The starting design was a nanobody that lay across several strands and adjoining loops of its target, a bacterial DUF4258 domain-containing protein. All structures and binding effects described here were predicted by computation, and none was measured at the bench.

Target sequence: MLHDIREKIGRRQYEFSRHALDRMIIRDISVAEIEEAIQNSAKIIEDYPENKYGPSCLILGLTDAGRPLHIQCSHPTRTLLKIITVYEPNPMFWIGWRVRKGGKVH

Starting nanobody: QWQLVESGGGLVQAGGSLRLSCTASGFTFSSYFMGWYRQTAGNEREWVAFITNRGYIQYADSVKGRFTISRDNAKNTVYLQMNSLKPEDTAVYYCAANNLLISPEIHWGQGTPVTVSS

Co-folded model of the target and the binder:
Amino acid sequence: MLHDIREKIGRRQYEFSRHALDRMIIRDISVAEIEEAIQNSAKIIEDYPENKYGPSCLILGLTDAGRPLHIQCSHPTRTLLKIITVYEPNPMFWIGWRVRKGGKVH
Amino acid sequence: QWQLVESGGGLVQAGGSLRLSCTASGFTFSSYFMGWYRQTAGNEREWVAFITNRGYIQYADSVKGRFTISRDNAKNTVYLQMNSLKPEDTAVYYCAANNLLISPEIHWGQGTPVTVSS
Repeated sequence: MLHDIREKIGRRQYEFSRHALDRMIIRDISVAEIEEAIQNSAKIIEDYPENKYGPSCLILGLTDAGRPLHIQCSHPTRTLLKIITVYEPNPMFWIGWRVRKGGKVH
Repeated sequence: QWQLVESGGGLVQAGGSLRLSCTASGFTFSSYFMGWYRQTAGNEREWVAFITNRGYIQYADSVKGRFTISRDNAKNTVYLQMNSLKPEDTAVYYCAANNLLISPEIHWGQGTPVTVSS
């Protein structure tokens, strides 16, 4: 799955949800940072195959500057990959940047 | 084999300053995210600051503007400069190390106690 996601990113076969665009502005996250994070040191850390808005997953990646990002995107089953949301994970809620704290986060 | 050793804790009056150090051995320090956490009795460890392997830095809101994290890769050491200390900063401070490329596991030091008196 990650290989196909990276392939779509490299071919520019993706789009942003309105929510993702809003988050990018508020949190000062650029398109370049998202592409860096997916292409360089990405790992799929959660999978949501039964999401009510379609299958998706959560990716942890690092920008070239070493900024950790979480990127939620659709499964790469359609022509365009959808970037659903993006944020810098808060260590108050994430152990080691990729394990939800206590399993209590919704 | 690996080791994290904190130092620099102690008793200080409110408004004072302390500088914590954490010296690492047994792993490739420059590849690791380093951070500081703190803990009061009966509570979970609270994140304070991190510095990534490439120097990206973030702070918890409660310490932003007062605390400064830095690292010296040549000395395998991470620092926490704590200024304008408040009684609420009283805790045991732990050095933390993580390599996101390898494992989600956080490696902890033994902790150094900090007490801020009124």

Numbering runs sequentially along each chain rather than by an antibody scheme. The binder's F33 in CDR1, F50 in CDR2, and N98 and L100 in CDR3 gathered around target W97. CDR2 also followed the target's D64 to P68 stretch and reached E88, while framework W47 rested on target P91 and M92.

The first candidate, S31K/L101F, increased predicted affinity and became the current lead. In CDR3, L101 had touched only target S41, whereas the phenylalanine spread over S41, A42, K43, L60 and L62. Position 31 in CDR1 made no lasting contact with either side chain, so the broad aromatic ring was the likelier contributor, though the swaps were not separated.

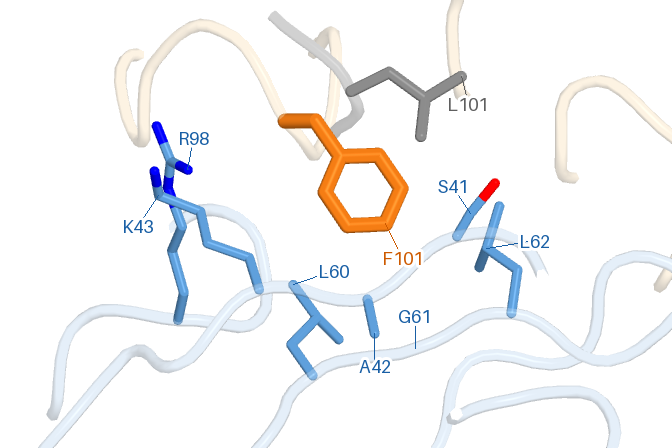
L101F beside target S41, K43, L60 and L62, with the old side chain gray, the new one orange and target residues blue. Each close-up shows one of several predicted models, with close polar atoms joined by dashes; only those that persist from model to model count as bonds in the text.

N98H made predicted binding much weaker. The asparagine had rested against target W97, and with histidine there the nanobody could not be placed reliably. The ring may have been too bulky for that spot.

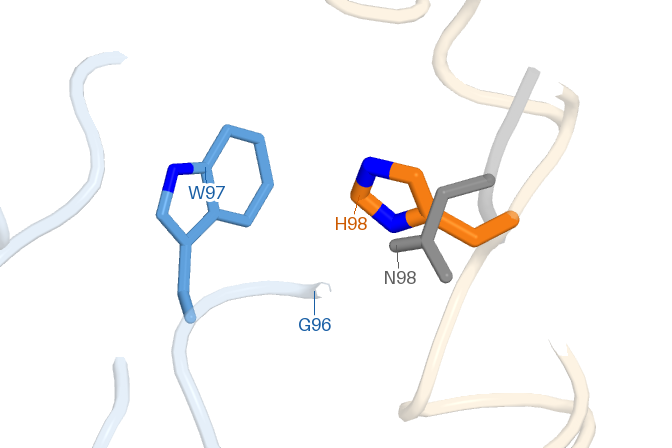
N98H with target G96 and W97.

Q58K was computed to be favorable and was carried forward. In the current lead, this CDR2 glutamine had only grazed target E88. Lysine lay against the glutamate and formed a salt bridge, suggesting that a long, positively charged side chain made better use of the acidic neighbor.

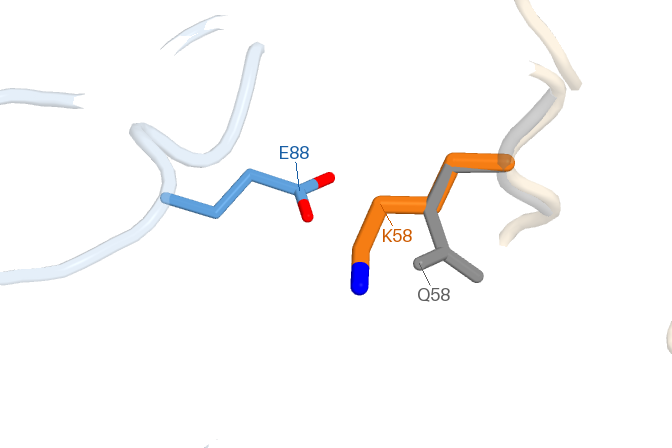
Q58K with target E88.

With F33L/F101H/S103W, predicted affinity decreased sharply. Binder F33 had covered target L62, P68 and W97, F101 had covered the patch around target L60, and S103 in CDR3 had brushed target R98. No dependable binding pose emerged. Losing both phenyl rings was a plausible cause, but the blame could not be divided.

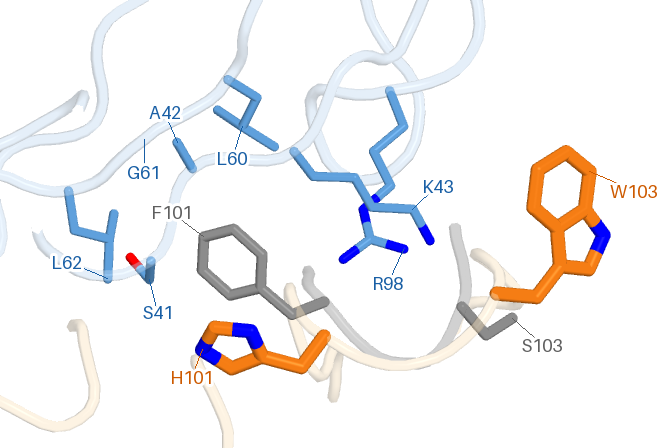
F101H and S103W near target S41, L60, L62 and R98.

F33M alone was computed to be strongly unfavorable. Methionine kept target W97 but let go of L62 and P68. Binder N98 also lost W97, although L100 picked up target L62. A flexible hydrophobic chain apparently could not bridge this surface as the flat ring had.

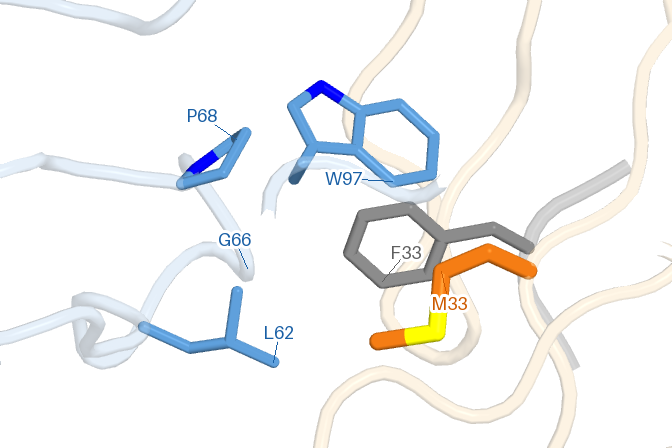
F33M among target L62, P68 and W97.

For F50T/N98R, predicted binding was far weaker, and the model gave no trustworthy arrangement. The swaps removed a ring that had lain on target P68, P91 and W97, and replaced the small amide beside W97 with a long, charged chain. Either could have disturbed this largely nonpolar center.

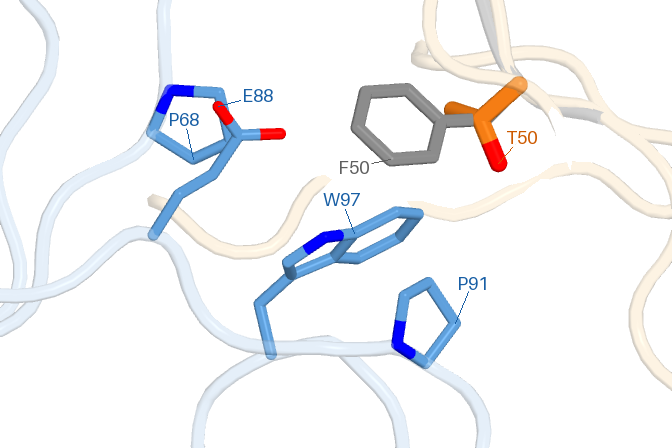
F50T laid onto the earlier design's pose, with target P68, P91 and W97.

R54N/F101L/P104Q greatly decreased predicted affinity. In the current lead, R54 in CDR2 had leaned on target A65 and G66, and P104 in CDR3 on target R98 and V99. Position 101 went back to the leucine that had covered less surface. The new pose was too uncertain to show which change mattered most.

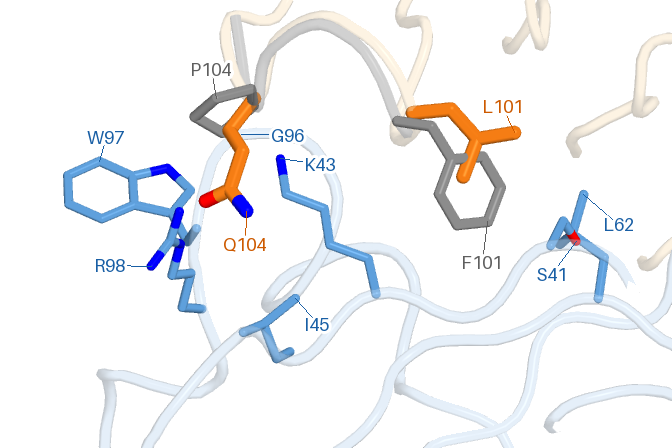
F101L and P104Q near target S41, L62, W97 and R98.

The combination F50L/Y56K/I106T was computed to be highly unfavorable, and its placement was unresolved. Y56 in CDR2 had lain along target G66, R67, P68 and E88, hydrogen bonding to R67 and E88, while I106 in CDR3 had only skimmed target I95 and G96. Removing both CDR2 rings probably cost more than changing the peripheral isoleucine.

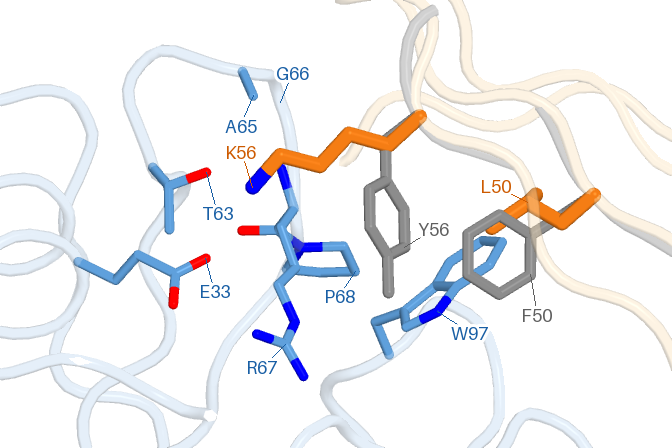
Y56K and F50L laid onto the earlier design's pose, with target G66, R67, P68 and W97.

R54L/Y56N left predicted binding much weaker, again without a reliable pose. Both original residues had followed the target's turn around G66. Asparagine can hydrogen bond, but it presumably lacked the tyrosine's reach and packing surface, and the leucine may have added to the loss.

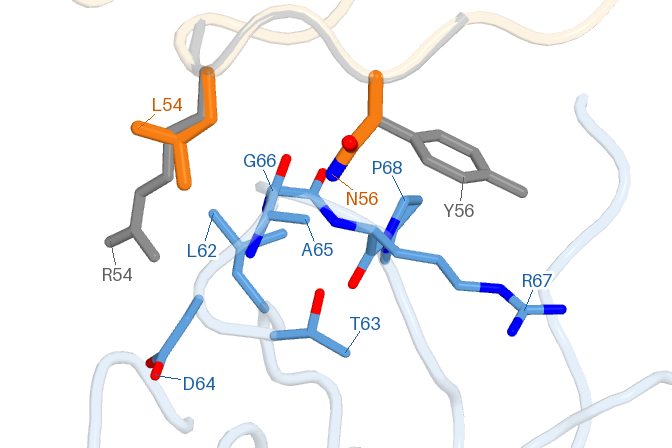
Y56N and R54L laid onto the earlier design's pose, along target D64 to P68.

After the single swap F101R, predicted affinity decreased. Phenylalanine had spanned target S41 to K43 and L60 to L62, but arginine made only glancing contact with S41 and K43. The patch seemed to need a nonpolar face, which a long, charged side chain did not supply.

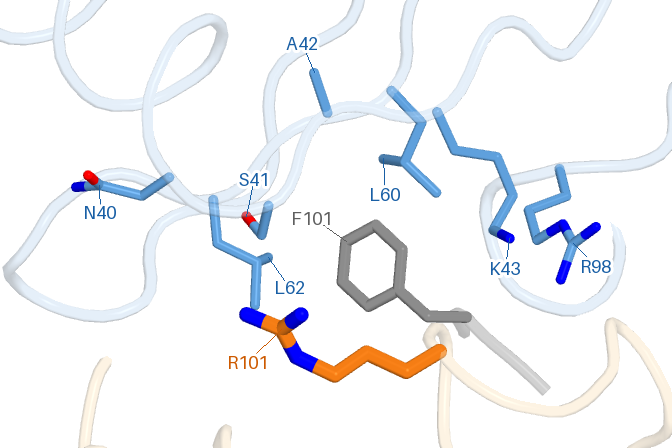
F101R with target S41, K43, L60 and L62.

N98Q/I102V was computed to be very unfavorable. Glutamine kept target W97 and added both packing and a backbone hydrogen bond at G96, while position 102 in CDR3 stayed at the fringe of target R98. The contacts did not explain the loss, and an extra hydrogen bond was evidently no guarantee of improvement.

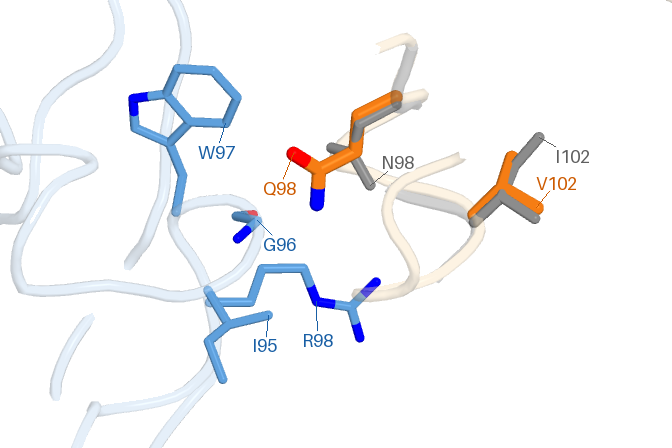
N98Q and I102V near target G96, W97 and R98.

The CDR3 candidate L100Y/I102Y/S103W showed weaker predicted binding. L100 had sat on target L60 and W97. Its tyrosine replacement left W97 and hydrogen bonded to the backbone of target S41, L60 and G61. Y102 gained a backbone hydrogen bond to target R98, which W103 hardly reached. Meanwhile binder F101 lost target A42, K43 and L60, so Y100 may have competed with its neighbor for the same surface.

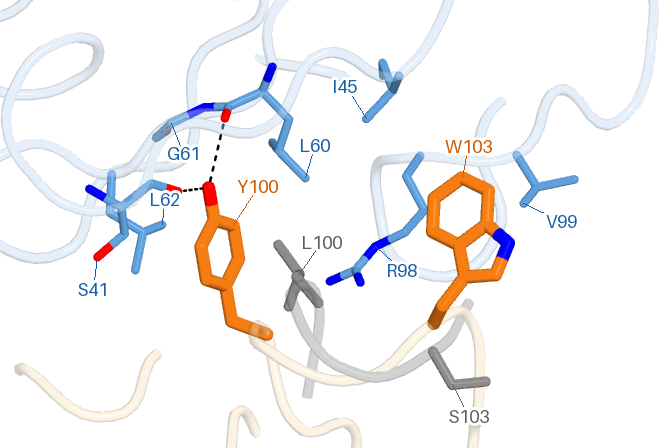
L100Y and S103W near target S41, L60, G61 and R98.

With K31S/L100P/I102V, predicted affinity increased, and this candidate became the current lead. Proline retained the leucine's contacts with target L60 and W97 and its backbone hydrogen bond to R98, and now nestled against R98 too. Binder I106 gained target G96, while R54 lost target A65 and F101 lost target K43. The restored S31 had no stable contact and V102 remained marginal, so proline may have helped by stiffening CDR3 in a suitable shape, although its effect was not isolated.

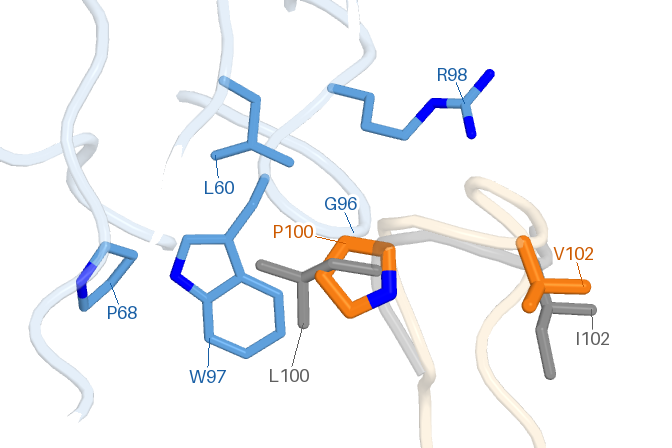
L100P and I102V near target L60, W97 and R98.

I106Y left predicted affinity essentially unchanged and was not kept. Isoleucine had touched target G96, and tyrosine added I95 and a hydrogen bond to the G96 backbone. At this edge, the new bond may simply have replaced one to water.

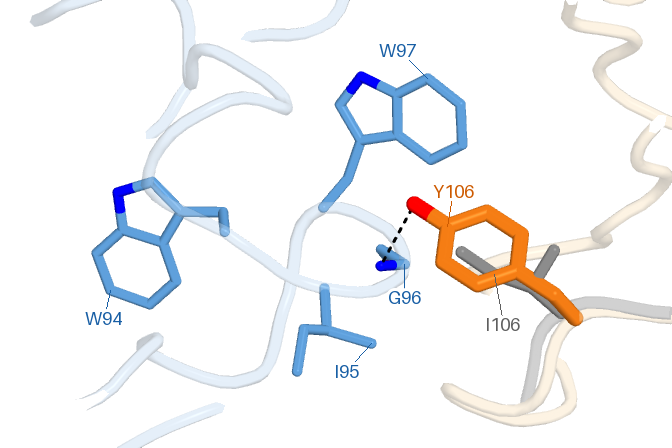
I106Y with target I95 and G96.

F33Y/F101S was computed to be unfavorable. Y33 kept target W97 and hydrogen bonded to the G66 backbone, but lost L62 and P68. The binder's T52, R54 and Y56 shifted contacts from target G66 toward A65. Serine at 101 barely reached the patch that phenylalanine had covered, so both swaps plausibly cost nonpolar packing.

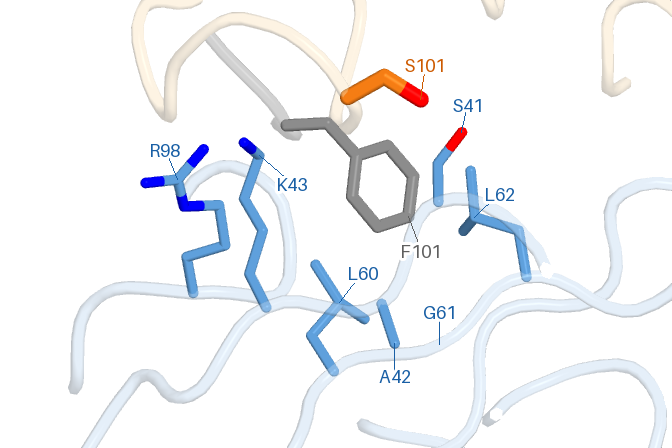
F101S with target S41, A42, L60 and L62.

V102Q was computed to be roughly neutral, and valine stayed. Either side chain only brushed target R98, consistent with a position that contributed little directly.

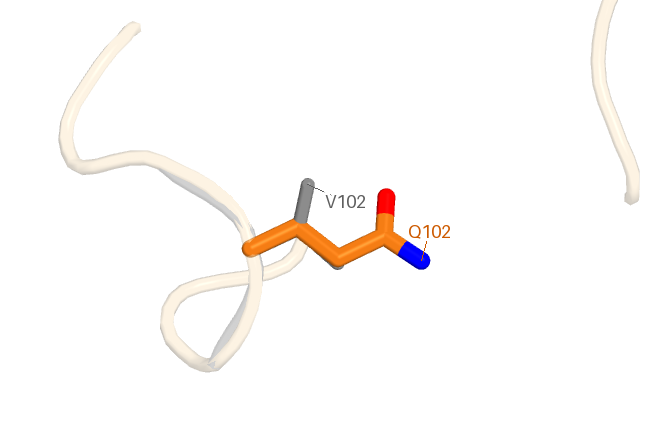
V102Q, with no target residue close enough to be drawn.

For F33Y/S103L, predicted binding was much weaker. Y33 again bonded to the backbone of target G66 and lost P68, this time keeping L62 as well as W97. L103, like the serine, scarcely met target R98. Binder R54 regained target A65 and F101 regained target K43. The added hydroxyl may have drawn the ring off P68, but the contacts did not explain why this pair fared worse than F33Y/F101S.

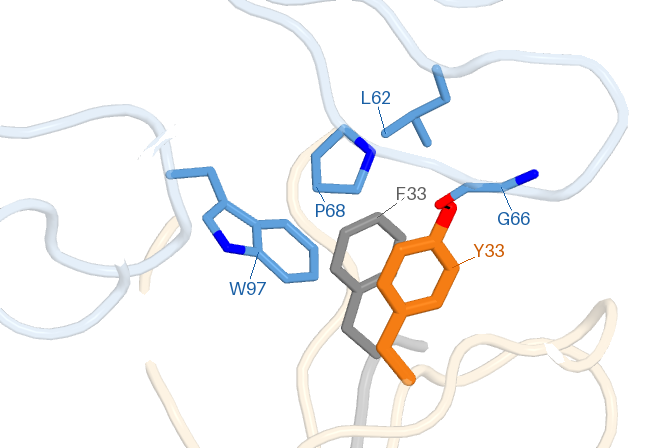
F33Y among target L62, G66, P68 and W97.

R54Y decreased predicted affinity. In the current lead, arginine lay against target L62 and G66 and hydrogen bonded to the D64 backbone. Tyrosine preserved the packing without that bond, and binder I106 slipped off target G96. Arginine's flexible reach and hydrogen bond donors seemed better suited to this turn.

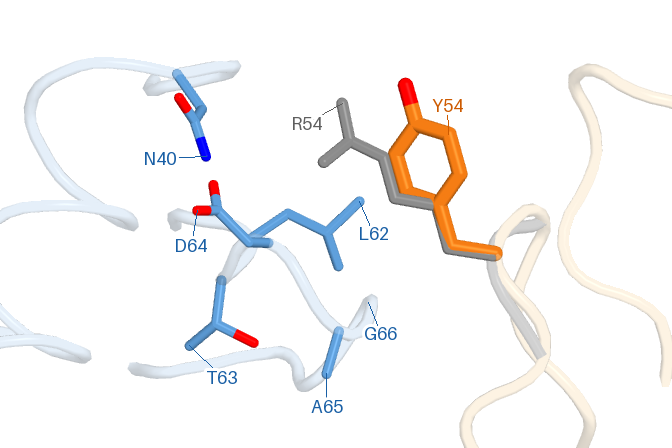
R54Y with target L62, D64 and G66.

Y56I was computed to be strongly unfavorable. Isoleucine held only target G66, giving up R67, P68 and the packing and hydrogen bond at E88. Nearby, binder F50 lost target P68 and T52 lost its hold on target G66, suggesting that the tyrosine had helped seat much of CDR2.

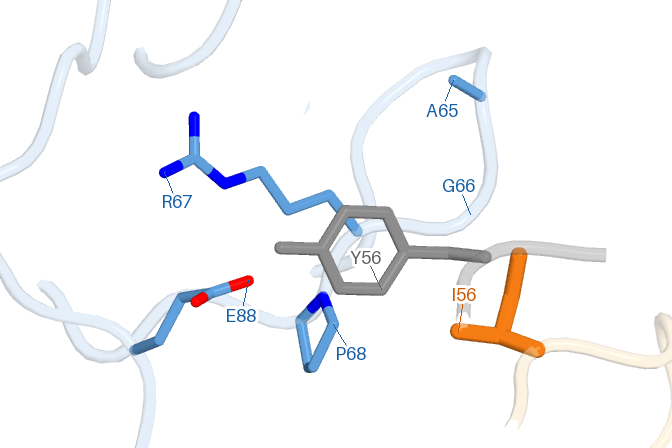
Y56I with target G66, R67, P68 and E88.

The best design overall was the lead established by K31S/L100P/I102V. It differed from the start by Q58K/L100P/L101F/I102V, its predicted binding was much stronger, and its interface was modelled with confidence.

Final nanobody: QWQLVESGGGLVQAGGSLRLSCTASGFTFSSYFMGWYRQTAGNEREWVAFITNRGYIKYADSVKGRFTISRDNAKNTVYLQMNSLKPEDTAVYYCAANNPFVSPEIHWGQGTPVTVSS

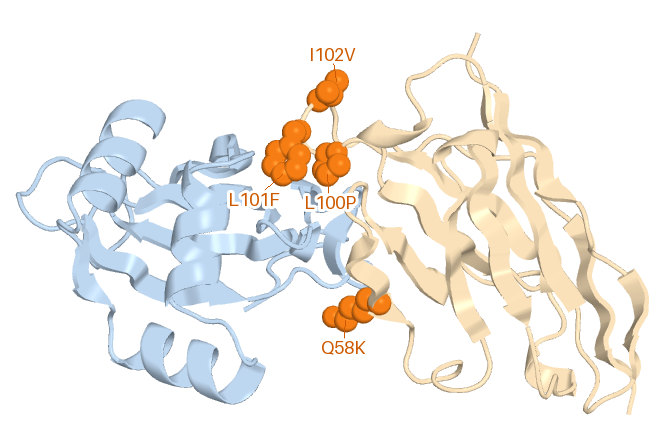
The whole final complex, with the target pale blue, the binder pale orange and side chains that differ from the start as orange spheres.

Taken together, the predictions favored a binder with an aromatic core over target L62, P68 and W97. Phenylalanine suited binder position 33 better than methionine, and candidates with tyrosine or leucine there also lost ground. F50 appeared to belong to the same core, although it was never changed alone. Binder F101 extended the nonpolar coverage toward target S41 and L60, with the compact P100 beside it. Every candidate that replaced binder N98 with something larger fared much worse.

Around that core, the predictions favored well-placed polar groups in CDR2: Y56 to cover target P68 and hydrogen bond to E88, K58 to pair with that glutamate, and R54 to reach the target's D64 backbone. Binder positions 102 and 106 each tolerated a swap without benefit. The changes to avoid were removing the interface rings, crowding positions 98 and 100, and trading established packing for extra hydrogen bonds.